A cysteine on a β-strand, in a patch otherwise rich in leucines and lysines, was the most distinctive residue of the site studied on the sulfur reduction protein DsrE from Flavobacteriaceae. Binding was never measured, and all structures and outcomes described here were computed predictions.

The target sequence was: MKTPIHYITILGLVLLSTITLHAQHVNPEKHNYFILSKNIQQLKPITITAHALAEEDPKNHGELHVVFCGKTVRDIPGSAFFNQLLEDSKSAPIKIFVCGLSLKKFNVTPDNLPENIKVIDNGILYALQMKKQGFITLTI

The starting 77-residue minibinder was: MLEELKEILEELRDNNPEGYEFFKMVVQAVLFAIENGGSPEEVEEALELAEDMVPDDDEVEEAFEEVAEIFREYAAQ

Here is the predicted structure of the unmutated complex.
């Protein structure tokens, strides 16, 4: 009933590529934006940008997603500075994520993250999926 | 390419489960880029981002260098 270990290993890699599709149901006819950032301080200019884009064309404004990756995730837990940026961002139409791979690398426990931040297990794959869906992408 | 990747993954699967899970996610992302018409620049960008997240483990770090080279060569074709 089970295949050889060698064959199972190859199959396991292929199967993982299809699991993440459910989180990507956004309106492709709207202007959707994705920003990958390695610096949590950039949430301030990103918030300003989100307001400007939504005000420019409110009928066609879709979603703006920002994903924080890299060592910057170490600076999130307990940061009064970043908590203020998060509070300021609540008036903007943005969704804020962190990369689960980065949390593991830098030993950040998800339970120690502020509210309004969601974890994406594979932020690299997520960025590519958003690009495929027609998101206007920017890495900063 | 395929034989080299299999050898790396098989060694990690039995001896380094955290490294194995990391590599499954990296391979998943890079293959997604390749299958969806990603340029060599997009493959390189994905690999550079993954490099920042490689576990602190000499075996995994060495394996990443080998895997990254394999993907870079494939994407350049």
């Amino acid at each position: 009933m089970k295949t050889p270990i060698h064959y199972i290993t190859i199959l396991g890699l292929v199967l993982l590529s299809t699991i993440t599709l459910h989180a990507q149901h956004v309106n492709p006819e709207k202007h959707n934006y994705f920003i990958l950032s390695k610096n949590i301080q950039q949430l301030k200019p990103i918030t300003i940008t989100a307001h400007a884009l939504a005000e420019e064309d409110p009928k066609n404004h879709g979603e703006l997603h920002v994903v924080f990756c890299g060592k910057t995730v170490r600076d999130i837990p307990g940061s009064a500075f970043f908590n203020q940026l998060l509070e300021d961002s609540k008036s903007a139409p943005i969704k804020i994520f962190v990369c689960g791979l980065s949390l593991k690398k830098f030993n950040v426990t998800p339970d120690n993250l502020p509210e309004n931040i969601k974890v994406i297990d594979n932020g690299i794959l997520y960025a590519l999926q958003m690009k495929k869906q027609g998101f206007i992408t920017l890495t900063i | 390419m395929l034989e080299e990747l299999k050898e790396i993954l098989e060694e990690l699967r039995d001896n380094n489960p955290e490294g194995y899970e990391f590599f499954k996610m990296v391979v998943q992302a890079v293959l997604f880029a390749i299958e969806n018409g990603g340029s060599p620049e997009e493959v390189e960008e994905a690999l550079e981002l993954a490099e920042d997240m490689v576990p602190d483990d000499d075996e995994v770090e060495e394996a990443f260098e080998e895997v990254a080279e394999i993907f870079r060569e494939y994407a350049a074709q």

The binder laid its second and third helices against the target's Leu101, Ile124, Leu125 and Leu128, while its acidic residues paired with the target's Lys38, Lys105 and Lys131. Each mutant carried two binder mutations and was compared with the best design so far, so neither mutation could be judged alone.

The first mutant combined K24I and M25W in the second helix. Lys24 had no stable target contact, whereas Met25 lay against the target's Leu101 and Asn122, with a backbone hydrogen bond to the latter. By the score, it was far inferior to the starting design. No reliable pose emerged, perhaps because a rigid indole could not fit where flexible methionine had.

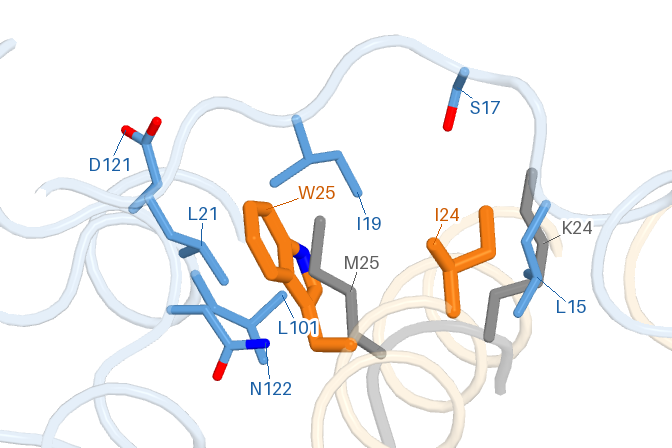
M25W and K24I, with old side chains gray, new ones orange and target residues, including Leu101, Asp121 and Asn122, blue. These views use one predicted model apiece and draw its polar contacts as dashes; the description keeps to bonds found in a majority of the models.

K24Y was paired with A33R, which replaced an alanine resting on the target's Leu128. This mutant was also far inferior and could not be placed with confidence. A long, charged arginine probably suited that close hydrophobic contact poorly.

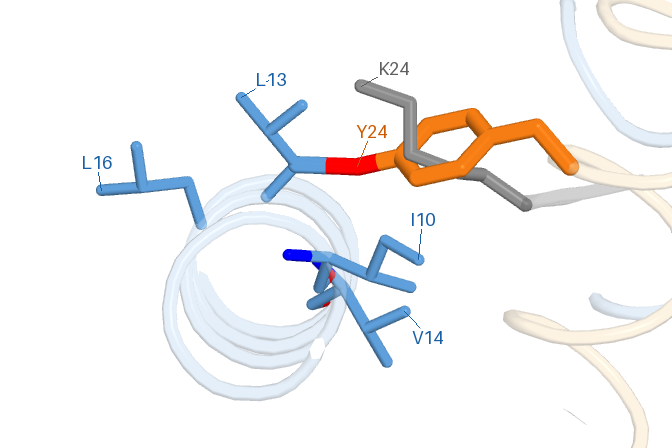
K24Y with target residues Ile10, Leu13, Val14 and Leu16.

K24L accompanied M53L in the third helix, where Met53 reached the target's Cys99, Leu101, Ser102 and Ile124. The score rated the pair inferior. Leu24 made no lasting contact, and Leu53 touched the target's Leu101, Ser102 and Lys105 but lost Cys99 and Ile124, suggesting that it lacked methionine's reach.

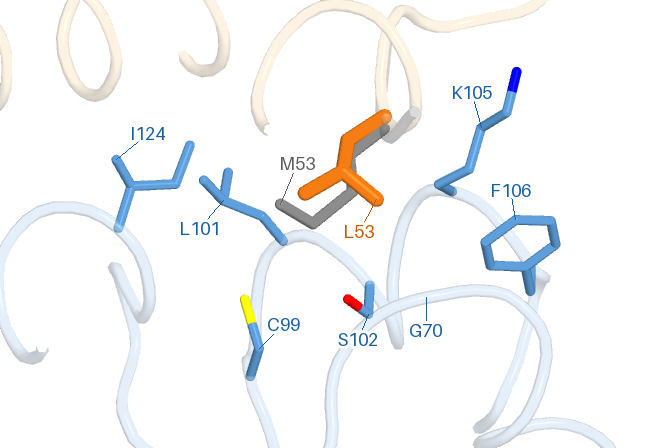
M53L with target residues including Cys99, Leu101, Ser102 and Ile124.

F22Y and F32Y added a hydroxyl to two rings of the second helix. Phe22 only grazed the target's Leu101, while Phe32 sat among its Leu125, Leu128, Gln129 and Lys132. The result was markedly inferior, with no dependable pose. The cost of burying a hydroxyl at position 32 was one plausible cause.

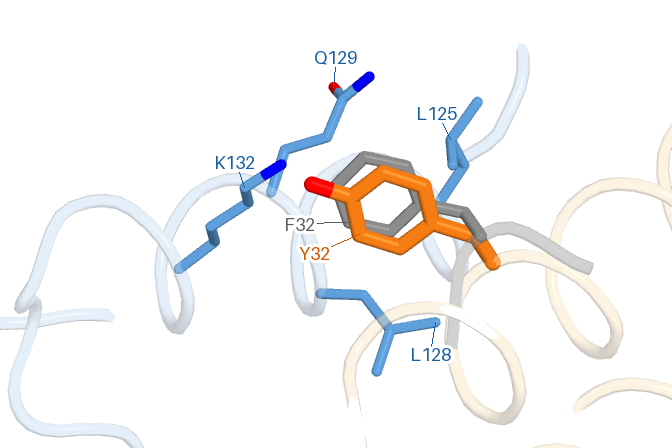
F32Y with target residues Leu125, Leu128, Gln129 and Lys132.

Y20E changed a residue without steady target contact, and D56F replaced a loop aspartate that formed a salt bridge with the target's Lys105. The mutant was inferior by the score. In a shifted pose, Phe56 lay against the target's Lys105 and Phe106. The binder's Glu21 and Glu45 gained salt bridges to the target's Lys104 and Lys131, and its Asp52 a backbone hydrogen bond to Lys105, while its Met53 left the target's Ser102. The new contacts apparently did not repay those lost.

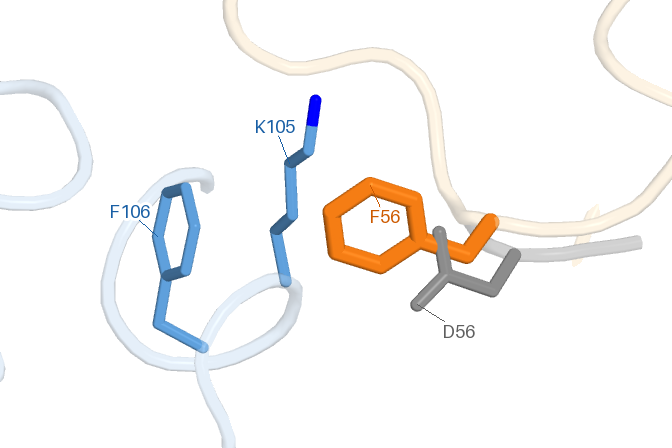
D56F with target residues Lys105 and Phe106.

E10F, at a noncontacting position in the first helix, came with L49K in the third, where leucine touched the target's Leu36 and Ile124. This proved far inferior, and the model could not settle on a complex. Lysine probably brought an unpaired charge into a hydrophobic contact.

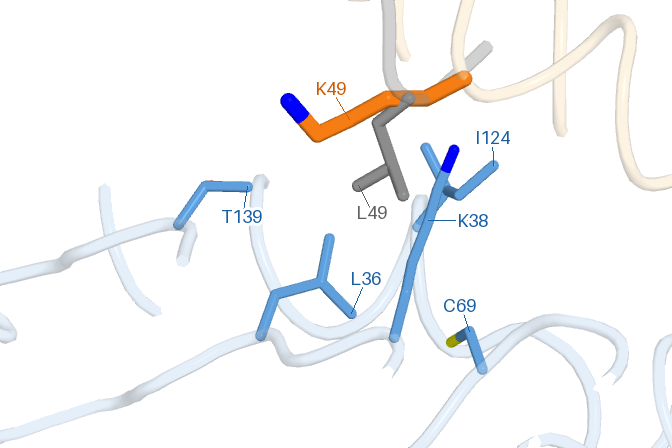
L49K with target residues including Leu36, Lys38 and Ile124.

F32H altered the ring lying across the target's Leu125 and Leu128, and E42Q neutralized a third-helix glutamate paired with its Lys131. By the score this was greatly inferior, and its placement was uncertain. A smaller, polar ring, the missing charge or both could have been responsible.

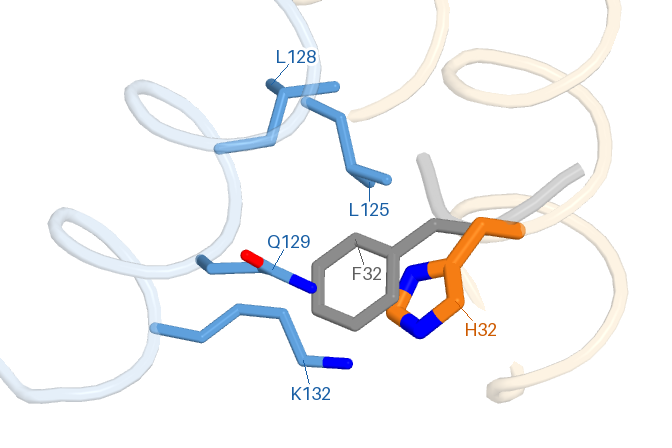
F32H with target residues Leu125, Leu128, Gln129 and Lys132.

Q28F replaced a second-helix glutamine touching the target's Leu16 and Leu125, while L49E replaced the leucine against its Leu36 and Ile124. The mutant was far inferior and lacked a credible pose. Charges of both signs had now fared badly at position 49, consistent with a need for a nonpolar side chain.

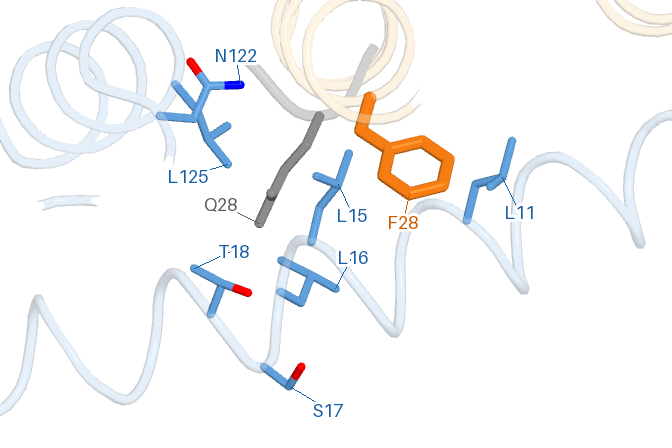
Q28F with target residues including Leu16, Asn122 and Leu125.

F22H and Q28I changed the ring that brushed the target's Leu101 and the glutamine beside its Leu125. The score again marked the mutant as far inferior. No trustworthy contacts were available to explain this, although β-branched isoleucine generally suits a helix less well than glutamine.

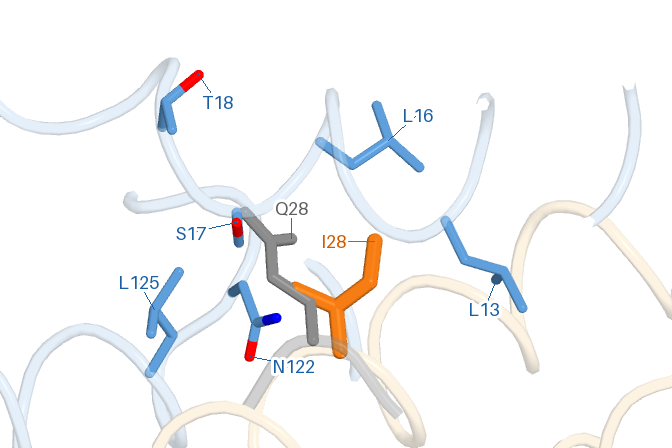
Q28I, laid onto the earlier design's pose, with target residues including Leu16, Asn122 and Leu125.

L9E, at a first-helix position without target contact, was combined with F32L at the ring spanning the target's Leu125, Leu128, Gln129 and Lys132. This too was far inferior, with no convincing arrangement of the chains. Leucine may have covered too little of that surface, or Glu9 may have disturbed the binder's own fold.

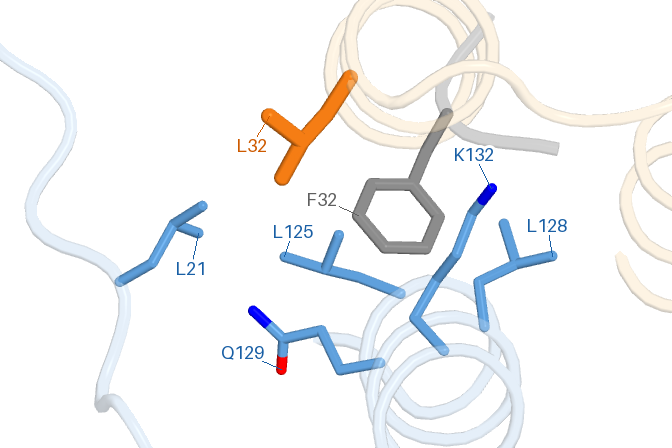
F32L with target residues including Leu125, Leu128 and Lys132.

R13K exchanged a noncontacting residue of the first helix, and F22W enlarged the ring at the edge of the target's Leu101. The pair was inferior by the score. The pose moved, but Lys13 made no stable contact and Trp22 still only skimmed that leucine, leaving the result unexplained.

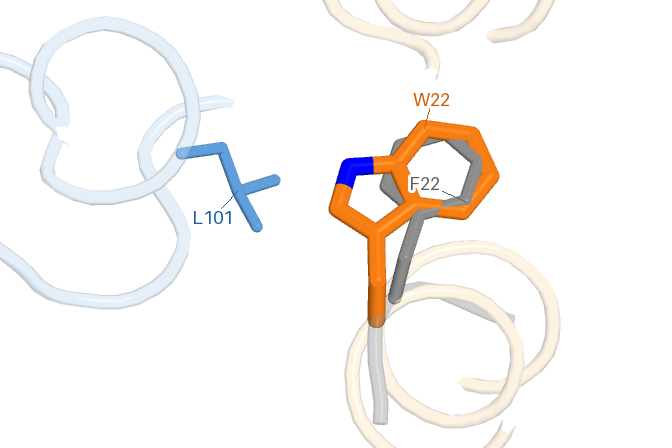
F22W with target residue Leu101.

A29G removed a second-helix methyl group set against the target's Ile124 and Leu125, while A46M lengthened a third-helix residue that scarcely reached Ile124. A far inferior mutant resulted, without a reliable pose. Glycine may have loosened the helix and its packing, and methionine may have crowded the interface.

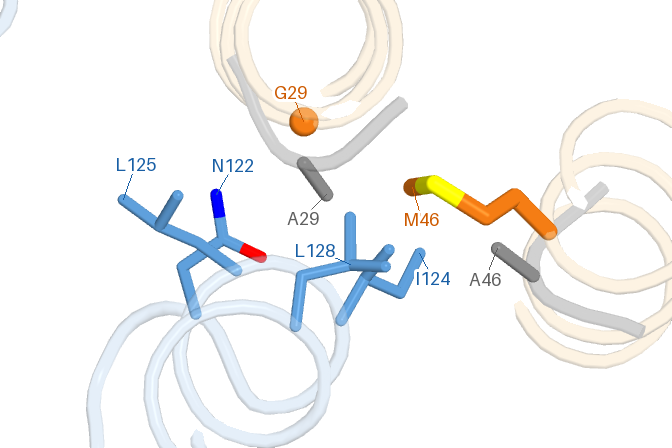
A29G and A46M with target residues Asn122, Ile124, Leu125 and Leu128.

K24R changed the noncontacting lysine, and E42D shortened the glutamate that both lay against the target's Lys131 and formed a salt bridge with it. Superior by the score, this mutant became the best design so far. The pose shifted, and Asp42 kept the salt bridge without the packing, while Arg24 had no steady partner. The shorter acid may have let the helices settle differently, but the contacts gave no clear explanation.

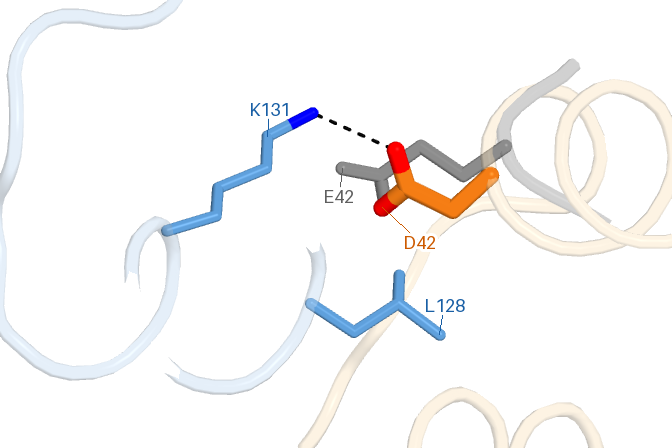
E42D with target residues Leu128 and Lys131.

On that background, A33E replaced the alanine against the target's Leu128, and D42R reversed the charge facing its Lys131. The mutant was far inferior to the best design so far and could not be confidently positioned. Repulsion from the lysine was a likely factor, as was another large, charged residue at position 33.

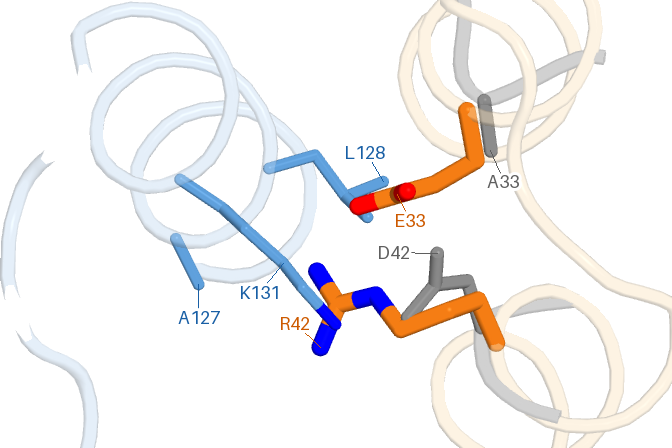
D42R and A33E, laid onto the earlier design's pose, with target residues Ala127, Leu128 and Lys131.

F22L changed the ring near the target's Leu101, and M53I the methionine spanning its Cys99, Leu101, Ser102 and Ile124. By the score the pair was much inferior, and no dependable complex was predicted. Like leucine, branched isoleucine may have been unable to follow methionine's path.

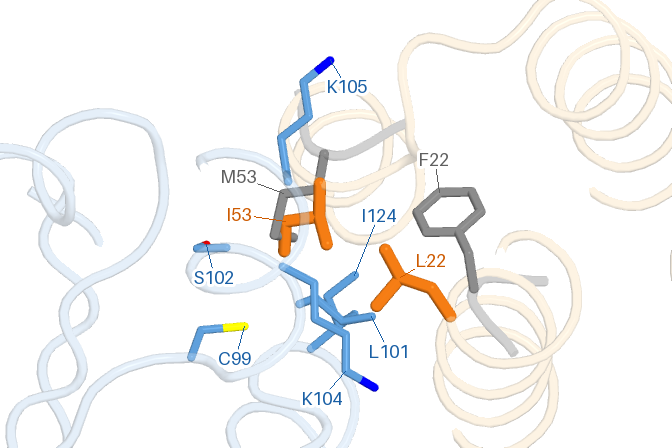
M53I and F22L, laid onto the earlier design's pose, with target residues including Cys99, Leu101 and Ile124.

M25L replaced a methionine that now touched the target's Asp121 as well as Leu101 and Asn122, and D42L removed the acid paired with its Lys131. This mutant was far inferior. In an altered pose, Leu25 lost only the target's Asp121, keeping the backbone hydrogen bond, and Leu42 rested against the target's Leu128 and Lys131. Nonpolar contact seemed a poor substitute for the salt bridge, though the shorter residue at position 25 may also have mattered.

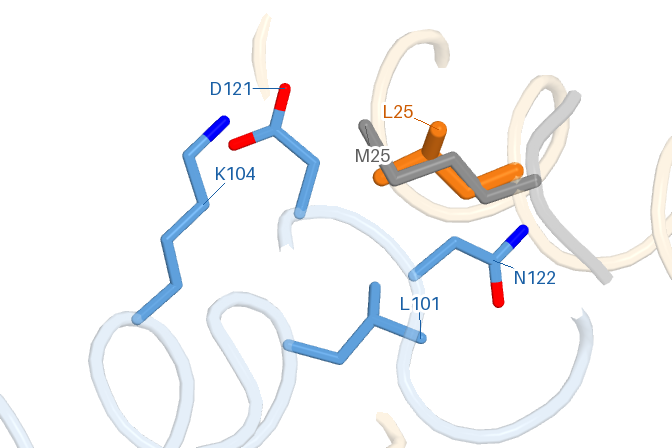
M25L with target residues Leu101, Lys104, Asp121 and Asn122.

M25H and M53D replaced both methionines that met the target's Leu101. The score placed the mutant as far inferior. The binder shifted, and His25 kept the target's Leu101 and Asn122 but lost Asp121. Asp53 hydrogen-bonded to the side chain and backbone of the target's Ser102 but gave up Cys99 and Ile124, suggesting that polar bonds could not replace the hydrophobic contact.

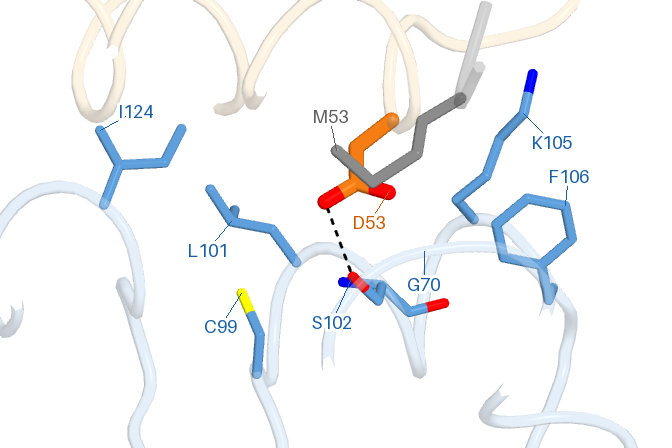
M53D with target residues including Cys99, Leu101, Ser102 and Ile124.

F23I changed a second-helix residue with no steady target contact, and D52E lengthened the third-helix acid paired with the target's Lys38. This mutant was far superior by the score and was retained. Ile23 made no stable contact and Glu52 kept the same salt bridge, so the contacts did not account for the gain. Glutamate may have reached the lysine more easily, or isoleucine may have adjusted the binder's internal packing.

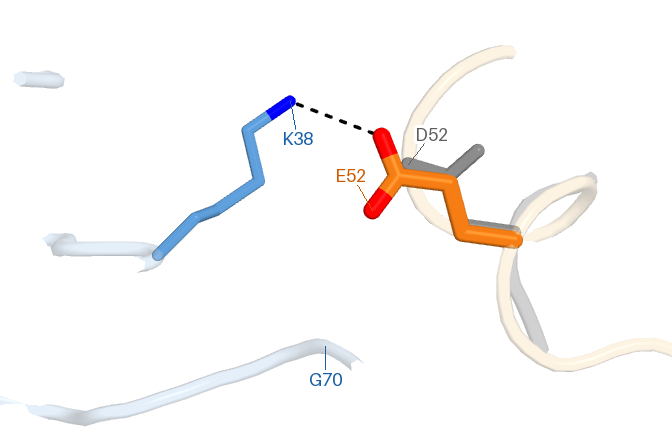
D52E with target residues Lys38 and Gly70.

The best design overall carried F23I, K24R, E42D and D52E. It was far superior to the start by the score, and its interface was predicted with confidence.

Its sequence was: MLEELKEILEELRDNNPEGYEFIRMVVQAVLFAIENGGSPEDVEEALELAEEMVPDDDEVEEAFEEVAEIFREYAAQ

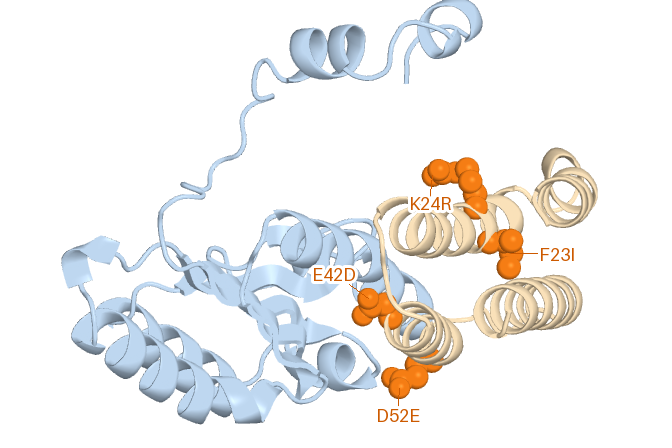
The whole final complex, with the target pale blue, the binder pale orange and side chains that differ from the start as orange spheres.

The predictions favored a binder with a closely fitted hydrophobic center. Its flexible Met25 and Met53 met the target's Leu101, as did Phe22 in the final model, and Met53 extended to the target's Cys99 and Ile124. The binder's Phe32 covered the target's Leu125 and Leu128, its small Ala29 and Ala33 fitted against the same helix alongside Gln28, and its Leu49 touched the target's Cys69 and Ile124.

Around that center, the predictions favored acids facing lysines: the binder's Asp42, Glu52 and Asp56 opposite the target's Lys131, Lys38 and Lys105, respectively. Hydrogen bonds from the binder's Asn36 and Val54 backbone to the target's Lys132 and Lys105 completed the rim, although neither position was varied. Within the limits of paired mutations, the predictions argued against charge at binder positions 33, 49 and 53, against replacing Phe32 or either interface methionine, and against removing the acids at positions 42 and 56. Both superior mutants had kept the central contact residues and changed the length of an acid while preserving its charge.